The binder covered a largely helical surface of the ribosome hibernation promoting factor from an unclassified member of candidate division Zixibacteria. Two helical stretches and a short piece of loop presented a patch of aromatic and aliphatic side chains next to a zone crowded with both acidic and basic residues.

Target sequence: MEIRTTARHFELTDNLKKFAEDEIKRLEKYYDHIIDCHLTMSVEKSRQIAELTVKVYGTVLTSKAKAFDMYVAVEQVLGKMETQIKKYKSKLREKKTAKRASPKNQPIEPGVAIPDEDFE

Starting nanobody (VHH): QVQLVESGGGLVQAGGSLRLSCAASGRTSSIFTMAWFRRAPGKEREFVAAISWDRDNSYYTDSVKGRFTISRDHAKNTVSLQMNSLRPEDTAVYYCAAFLRSSDASGDNVSWGQGTRVTVSA

Backbone model:
Amino acid sequence: MEIRTTARHFELTDNLKKFAEDEIKRLEKYYDHIIDCHLTMSVEKSRQIAELTVKVYGTVLTSKAKAFDMYVAVEQVLGKMETQIKKYKSKLREKKTAKRASPKNQPIEPGVAIPDEDFE
Amino acid sequence: QVQLVESGGGLVQAGGSLRLSCAASGRTSSIFTMAWFRRAPGKEREFVAAISWDRDNSYYTDSVKGRFTISRDHAKNTVSLQMNSLRPEDTAVYYCAAFLRSSDASGDNVSWGQGTRVTVSA
Repeated sequence: MEIRTTARHFELTDNLKKFAEDEIKRLEKYYDHIIDCHLTMSVEKSRQIAELTVKVYGTVLTSKAKAFDMYVAVEQVLGKMETQIKKYKSKLREKKTAKRASPKNQPIEPGVAIPDEDFE
Repeated sequence: QVQLVESGGGLVQAGGSLRLSCAASGRTSSIFTMAWFRRAPGKEREFVAAISWDRDNSYYTDSVKGRFTISRDHAKNTVSLQMNSLRPEDTAVYYCAAFLRSSDASGDNVSWGQGTRVTVSA
């Protein structure tokens, strides 16, 4: 899993960078086939904005959070992404289970992409 | 839900020390990071320190590094902030925060305490 961080309109400190990278690594607990993650941190009109993109097989998951402090924004954006990853993984399991319910034959190893929708 | 109660604030002279404590109750199994924030008079709430609940990682804002130590006690569900070499600039209301794992669609994964006042006199 590759992790990239981008900061816009503020100075990214070593402490914030380390915190963000360590927190993004937690996503591997929920899904072990994450290809890459890109966290964009920006400041807009006194709001701290975190936007996270997570690339998985067949789709890209996106979450965004705004807060008064960037540490809070990073934690919130990760919480939203964890929910999306859990939903994505659940959709993959349901499709795999439905194919295996064939009466006579089991499906070949699946590579089925499931469209993911952001409900935010 | 997680409820947070801070304690240990007070008045202290510059160069002195205080230890803040934050007790968590409720659904504490959902906590993955605990943090301290502070709000100085006329300013926005700002990050002070954080500690991972399940790993041995801690993070500090630059202005408190080397003076403040965050620690946790899993048995008591508490996080503490040892504040040494206090300066008048450390005067603020200090808030405990818990960052929570979501179990479903989540927008609000941070719980806040009500705050404890720290005043550092010159």

All structures here were predicted, and each reported effect rests on a computed assessment of the interface rather than on a measurement. Numbering runs sequentially along each chain, without an antibody scheme.

In the starting model, the nanobody's framework residues F37, R45, F47 and W112 covered target F68, D69, Y71 and V72. CDR2 lay along the target helix bearing D22, R26 and K29, CDR3 followed the helix bearing E75 and T83, and CDR1 touched both. Each mutant was built on, and compared with, the best design at that point, called the parent.

## Mutant 1: F99L+S106Y

Both replacements fell in CDR3, where F99 rested against target E75 and S106 had no consistent partner. The mutant ranked worse than the parent. It could not be placed on the target with confidence, so no new contacts could be read. Leucine may have been a poor substitute for the flat ring, although the added tyrosine could also have disturbed the loop.

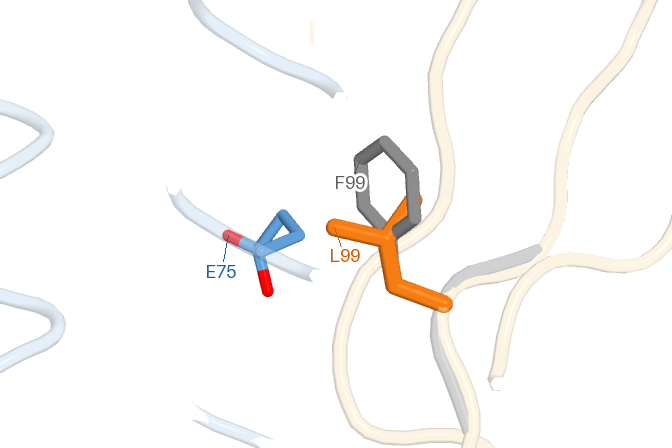
F99L overlaid on the parent's pose, with the old side chain in gray, the new one in orange and target E75 in blue. The close-ups each come from a single predicted structure, whose polar contacts are dashed; the discussion ignores those that don't recur across predictions.

## Mutant 2: F99Y+V110L

Here the ring beside target E75 gained a hydroxyl, and CDR3 residue V110, which grazed target V72 and Q76, grew by one carbon. The modelled interface deteriorated sharply, and no reliable pose emerged. Both changes were chemically modest, which suggested little spare room around at least one of them.

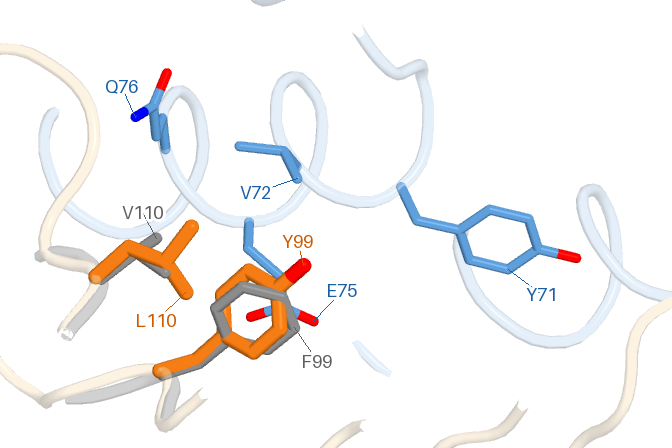
F99Y+V110L on the parent's pose, with target Y71, V72, E75 and Q76.

## Mutant 3: R55Y+D108L

R55 in CDR2 hydrogen-bonded to the backbone of target D22 and lay against target R26 despite their shared positive charge. D108 in CDR3 made no regular contact. The pair was predicted to be deleterious, and the binder's placement became uncertain. Any relief of repulsion was perhaps outweighed by losing the hydrogen bond or putting leucine at a polar loop position.

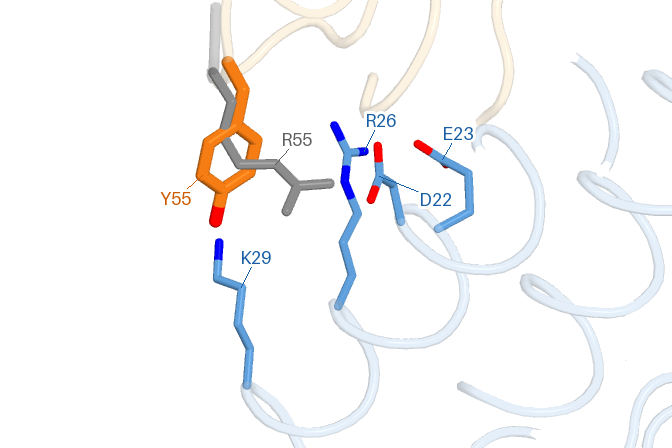
R55Y with target D22, E23, R26 and K29.

## Mutant 4: F32D+Y59E

Two aromatics became acids. F32 in CDR1 leaned on target R26 and E75, with its backbone bonded to R26, while Y59 in CDR2 covered target K18 and F19 and hydrogen-bonded to D22. This mutant ranked far worse. No trustworthy complex was obtained, but the replacements plausibly removed packing surface while bringing negative charges toward target E75 and D22.

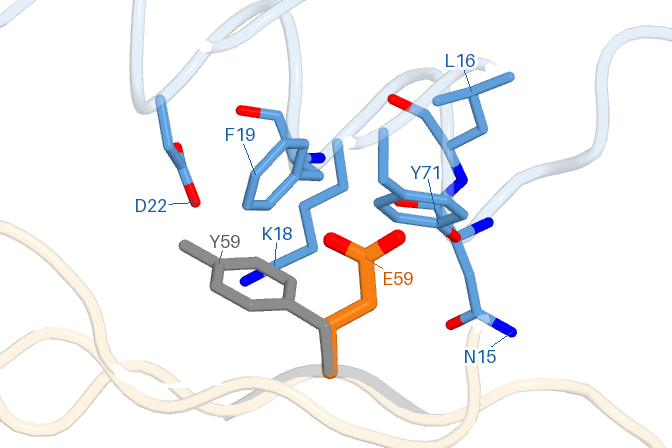
Y59E superposed on the parent's pose, with target residues including K18, F19 and D22.

## Mutant 5: F99H+S106N

Histidine replaced the phenyl ring against target E75, and asparagine replaced the unengaged S106. The combination underperformed in silico and left the pose unresolved. Since only position 99 had been in steady contact, its smaller, more polar ring was the likelier cause.

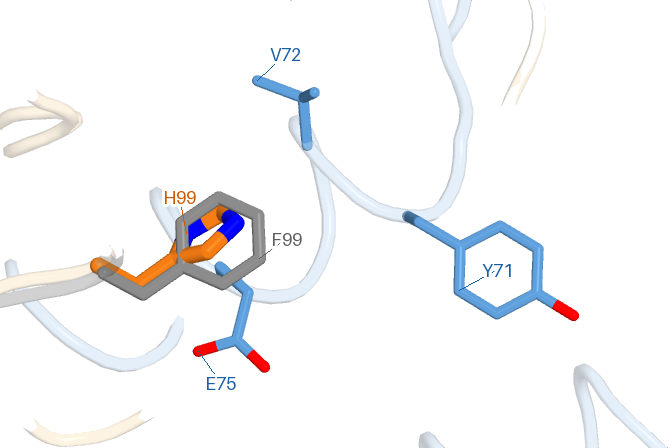
F99H on the parent's pose, beside target Y71, V72 and E75.

## Mutant 6: R101L+A105W

In CDR3, R101 sat near the like charges of target R26 and K29, and A105 only brushed target T83 and K87. Together the replacements were predicted to impair binding. There was no dependable structure to explain why. Leucine should have removed the repulsion, but any benefit could have been masked by the bulky tryptophan.

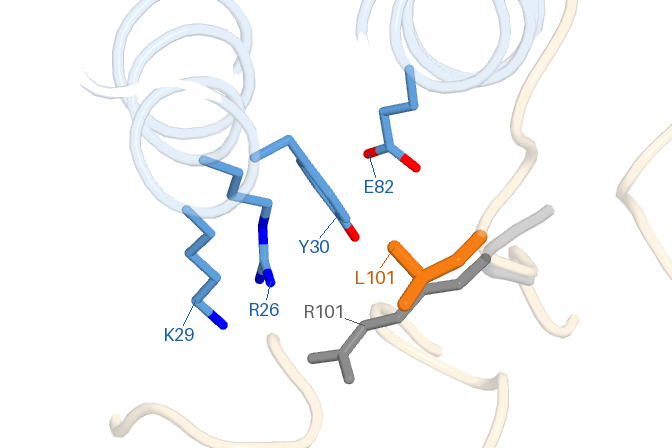
R101L overlaid on the parent's pose, with target R26, K29, Y30 and E82.

## Mutant 7: S52Y+S102T

S52 in CDR2 hydrogen-bonded to target R26. S102 in CDR3 bonded to target T83 and, through its backbone, to K86. The mutant underperformed heavily in silico, with no well-defined docking. Tyrosine may have been too large for the space by target R26, or the branched threonine may have restricted CDR3.

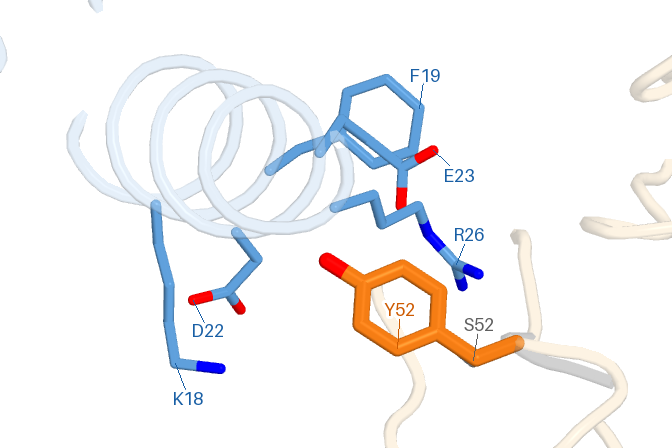
S52Y on the parent's pose, with target residues including D22, E23 and R26.

## Mutant 8: R55W+Y59L

These CDR2 residues both hydrogen-bonded to target D22, R55 to its backbone. R55 also adjoined target R26, and Y59 lay over target K18 and F19. The modelled interface deteriorated, and the new contacts were too uncertain to interpret. Hydrophobic bulk probably did not compensate for the polar groups that had engaged D22.

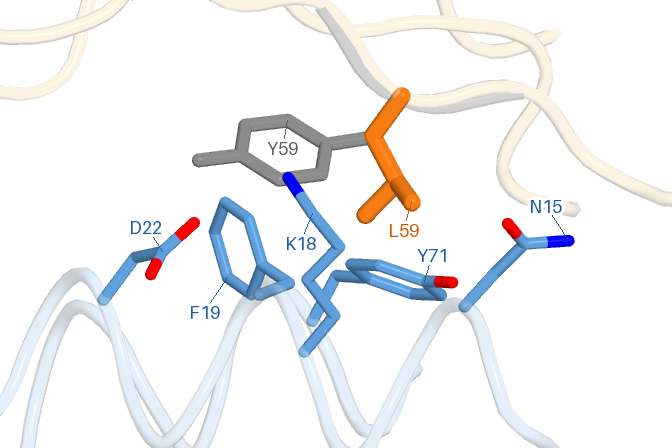
Y59L superposed on the parent's pose, with target residues including K18, F19 and D22.

## Mutant 9: N57D+F99Y

N57 in CDR2, in marginal contact with target D22, became an acid, while F99, against target E75, again became tyrosine. The result ranked worse and lacked a credible pose. Repulsion between the aspartates was one possibility. Tyrosine at 99 was another, having now fared poorly with two different companions.

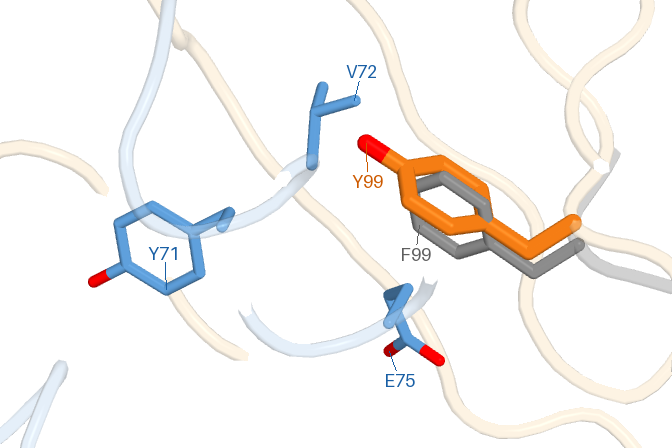
F99Y with target Y71, V72 and E75.

## Mutant 10: R55Q+F99G

Glutamine removed the charge of R55, which had bonded to the target D22 backbone and touched R26. Glycine removed the F99 side chain that met target E75. The changes were predicted to be strongly deleterious. The binder's position was undetermined, but deleting the ring could have left a cavity and loosened the base of CDR3.

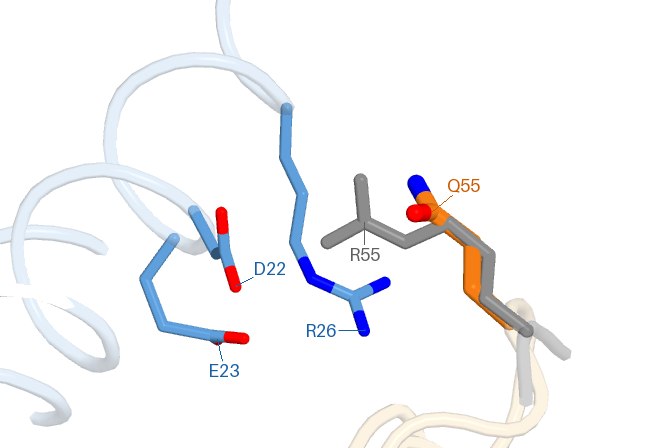
R55Q on the parent's pose, near target D22, E23 and R26.

## Mutant 11: R101Y+S102G

Adjacent CDR3 residues changed together: R101, close to target R26 and K29, and S102, hydrogen-bonded to target T83 and K86. The mutant outperformed the parent in silico by a wide margin and became the new parent.

Y101 settled against target K29 and Y30, and the G102 backbone bonded to target E82. Elsewhere, binder T33 gained a hydrogen bond to target E23. Tyrosine likely turned a repulsive encounter into useful packing, while glycine may have let the loop adjust. Their contributions were not separated.

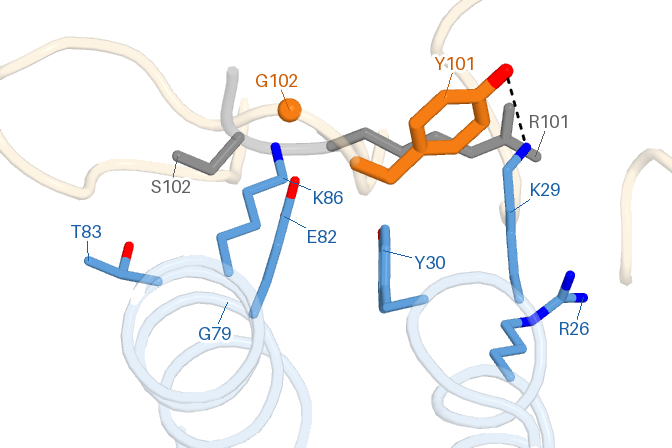
R101Y+S102G with target residues including R26, K29, Y30, E82 and T83.

## Mutant 12: F32I+F99H

Both phenylalanines touched target E75, and F32 also met target R26 through packing and a backbone hydrogen bond. Against the new parent, this mutant ranked far worse, and its orientation could not be trusted. Exchanging both rings at once may have stripped too much packing from around E75.

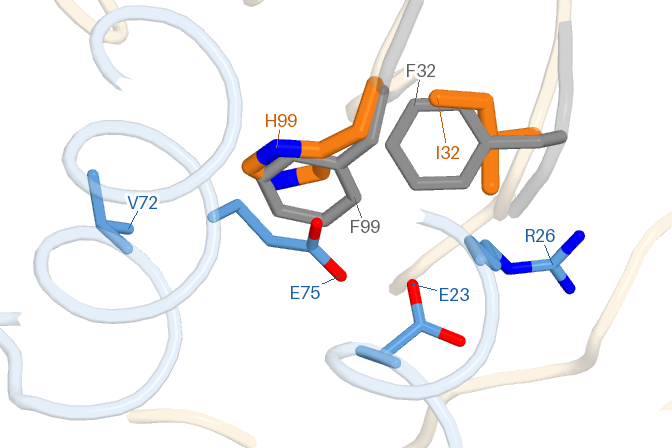
F32I+F99H overlaid on the parent's pose, with target E23, R26, V72 and E75.

## Mutant 13: Y59F+S103K

Y59 lay across target K18, F19 and D22 and hydrogen-bonded to D22. S103 in CDR3 lightly touched target G79, E82 and T83. The replacements were predicted to impair binding severely.

F59 kept the same packing partners but lost the hydrogen bond, while K103 merely skimmed G79 and T83 and formed no salt bridge. The missing hydroxyl was the most visible explanation, though a cost from the lysine could not be excluded.

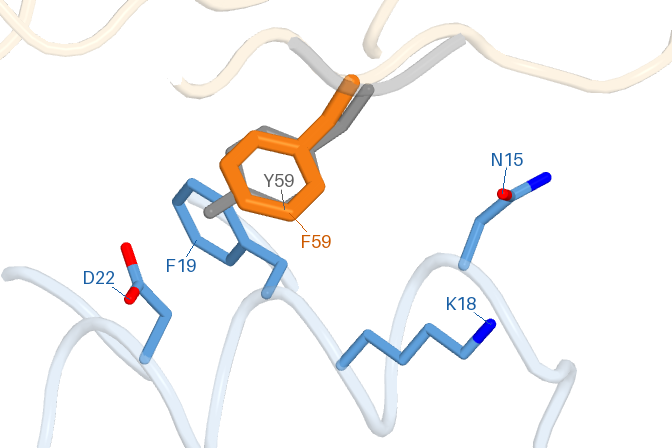
Y59F with target N15, K18, F19 and D22.

## Mutant 14: F32R+R55G

F32 rested on target R26 and E75, its backbone bonded to R26. R55 bonded to the backbone of target D22 while holding its charge near R26. The modelled interface improved, and this mutant became the parent, retaining R101Y+S102G.

R32 formed salt bridges with target E23, E75 and E82 and preserved the packing and backbone bond to R26. G55 had no persistent contact, and binder S103 gained a backbone hydrogen bond to target T83. The glutamates, drawn from both helices, probably more than offset the new arginine's proximity to R26. Removing R55, which had no salt bridge to compensate for the same repulsion, may also have helped.

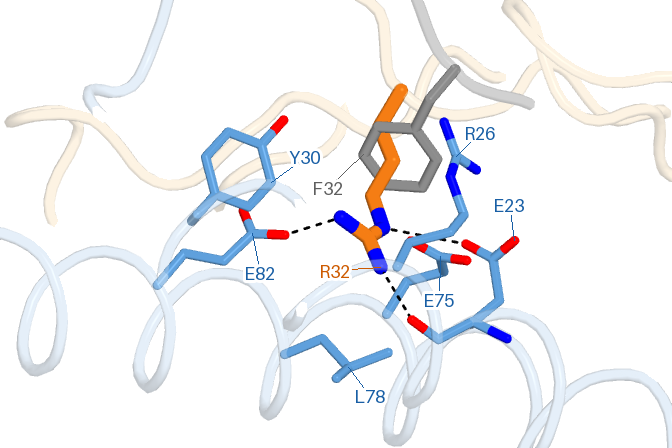
F32R with target E23, R26, Y30, E75, L78 and E82.

## Mutant 15: A50G+G107Q

A50 in CDR2 made glancing contact with target F19, and G107 in CDR3 had no stable target contact. The mutant ranked far below the parent.

Neither new residue engaged the target. Binder N109 lost its hydrogen bond to the target E75 backbone, although binder K65 gained one to target N15 and Y101 gained packing against target E82. These shifts did not readily explain so large an effect, which may have reflected altered loop conformations.

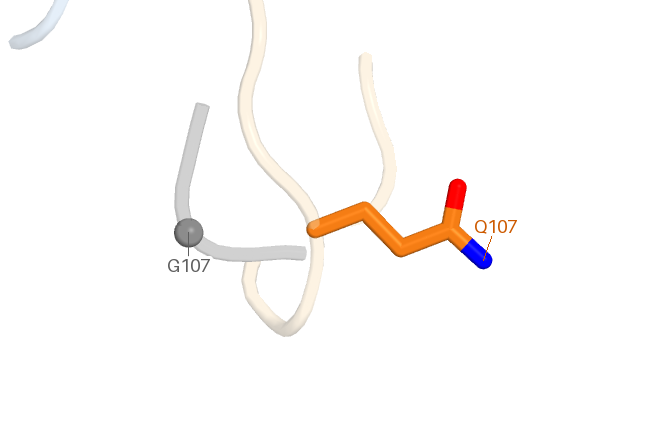
G107Q, with no target residue near enough to be drawn.

## Mutant 16: F99R+G102S

F99, now against target V72 and E75, became arginine. G102, whose backbone bonded to target E82, reverted to serine. The modelled interface deteriorated greatly, leaving no convincing pose. With binder R32 already engaging the nearby glutamates, another arginine may have added crowding at the expense of packing, and serine may have limited the loop's freedom.

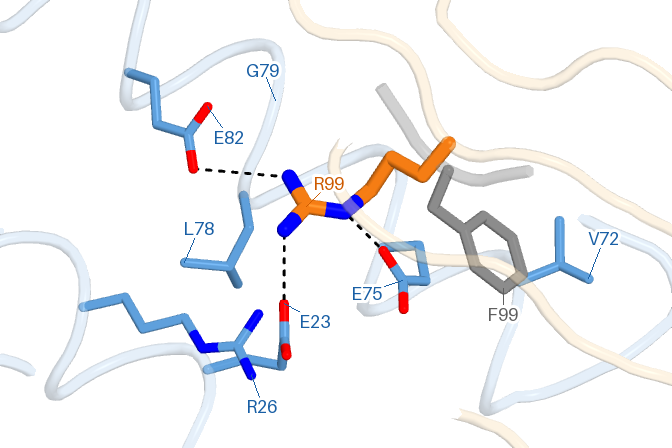
F99R with target residues including E23, V72, E75 and E82.

## Mutant 17: Y59V+N109Q

Y59 covered target K18, F19 and D22 and bonded to D22. N109 in CDR3 bonded to the target E75 backbone and lay against Q76. The pair was predicted to be deleterious.

The binder adopted a different pose, with V59 against target F68 and Q76, and Q109 just reaching target N15. Each had switched to the opposite side of the site, suggesting that one or both original residues helped set the orientation.

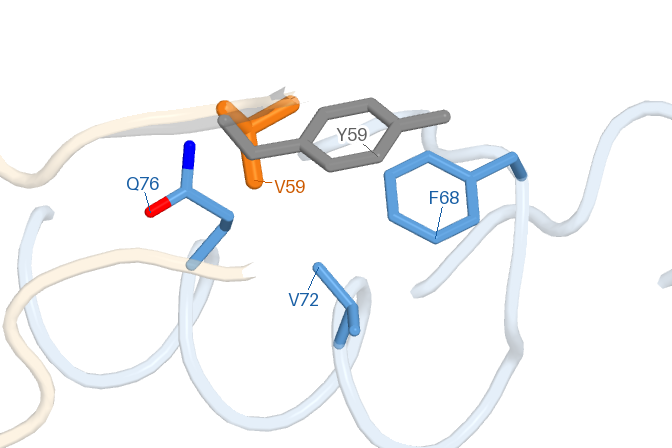
Y59V with target F68, V72 and Q76, the parent overlaid on the mutant's pose.

## The resulting design and the target's preferences

Mutant 14 was the best design overall. It carried F32R+R55G+R101Y+S102G, ranked far better than the start and had a confidently predicted interface.

Final sequence: QVQLVESGGGLVQAGGSLRLSCAASGRTSSIRTMAWFRRAPGKEREFVAAISWDGDNSYYTDSVKGRFTISRDHAKNTVSLQMNSLRPEDTAVYYCAAFLYGSDASGDNVSWGQGTRVTVSA

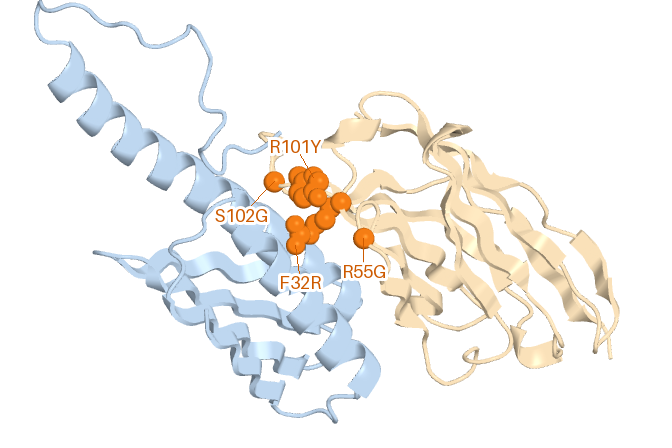
The whole final complex, with the target in pale blue, the binder in pale orange and side chains that differ from the start as orange spheres.

Because replacements always came in pairs, preferences at single positions remained inferences. In the charged zone, the predictions favored arginine at binder position 32, reaching target E23, E75 and E82, and a neutral, polar aromatic at 101. In the final model, Y101 lay against target Y30 and hydrogen-bonded to both Y30 and R26. Glycines at 55 and 102 accompanied these gains, while binder T33 bonded to target E23 and R26, and binder D54 paired with target K29.

The predictions also favored keeping tyrosine at 59, with its ring over target K18 and F19 and its hydroxyl at D22, phenylalanine at 99 against target V72 and E75, and probably asparagine at 109 for the bond to the E75 backbone. Framework F37, R45, F47 and W112 covered the target's hydrophobic patch but were never varied.

Every mutant that replaced Y59 or F99 ranked worse, even when the change was conservative. The models also argued, more tentatively, against acids facing target D22 or E75, bulk at 52 or 55, and positive charge near target R26 and K29 without an acidic partner in reach.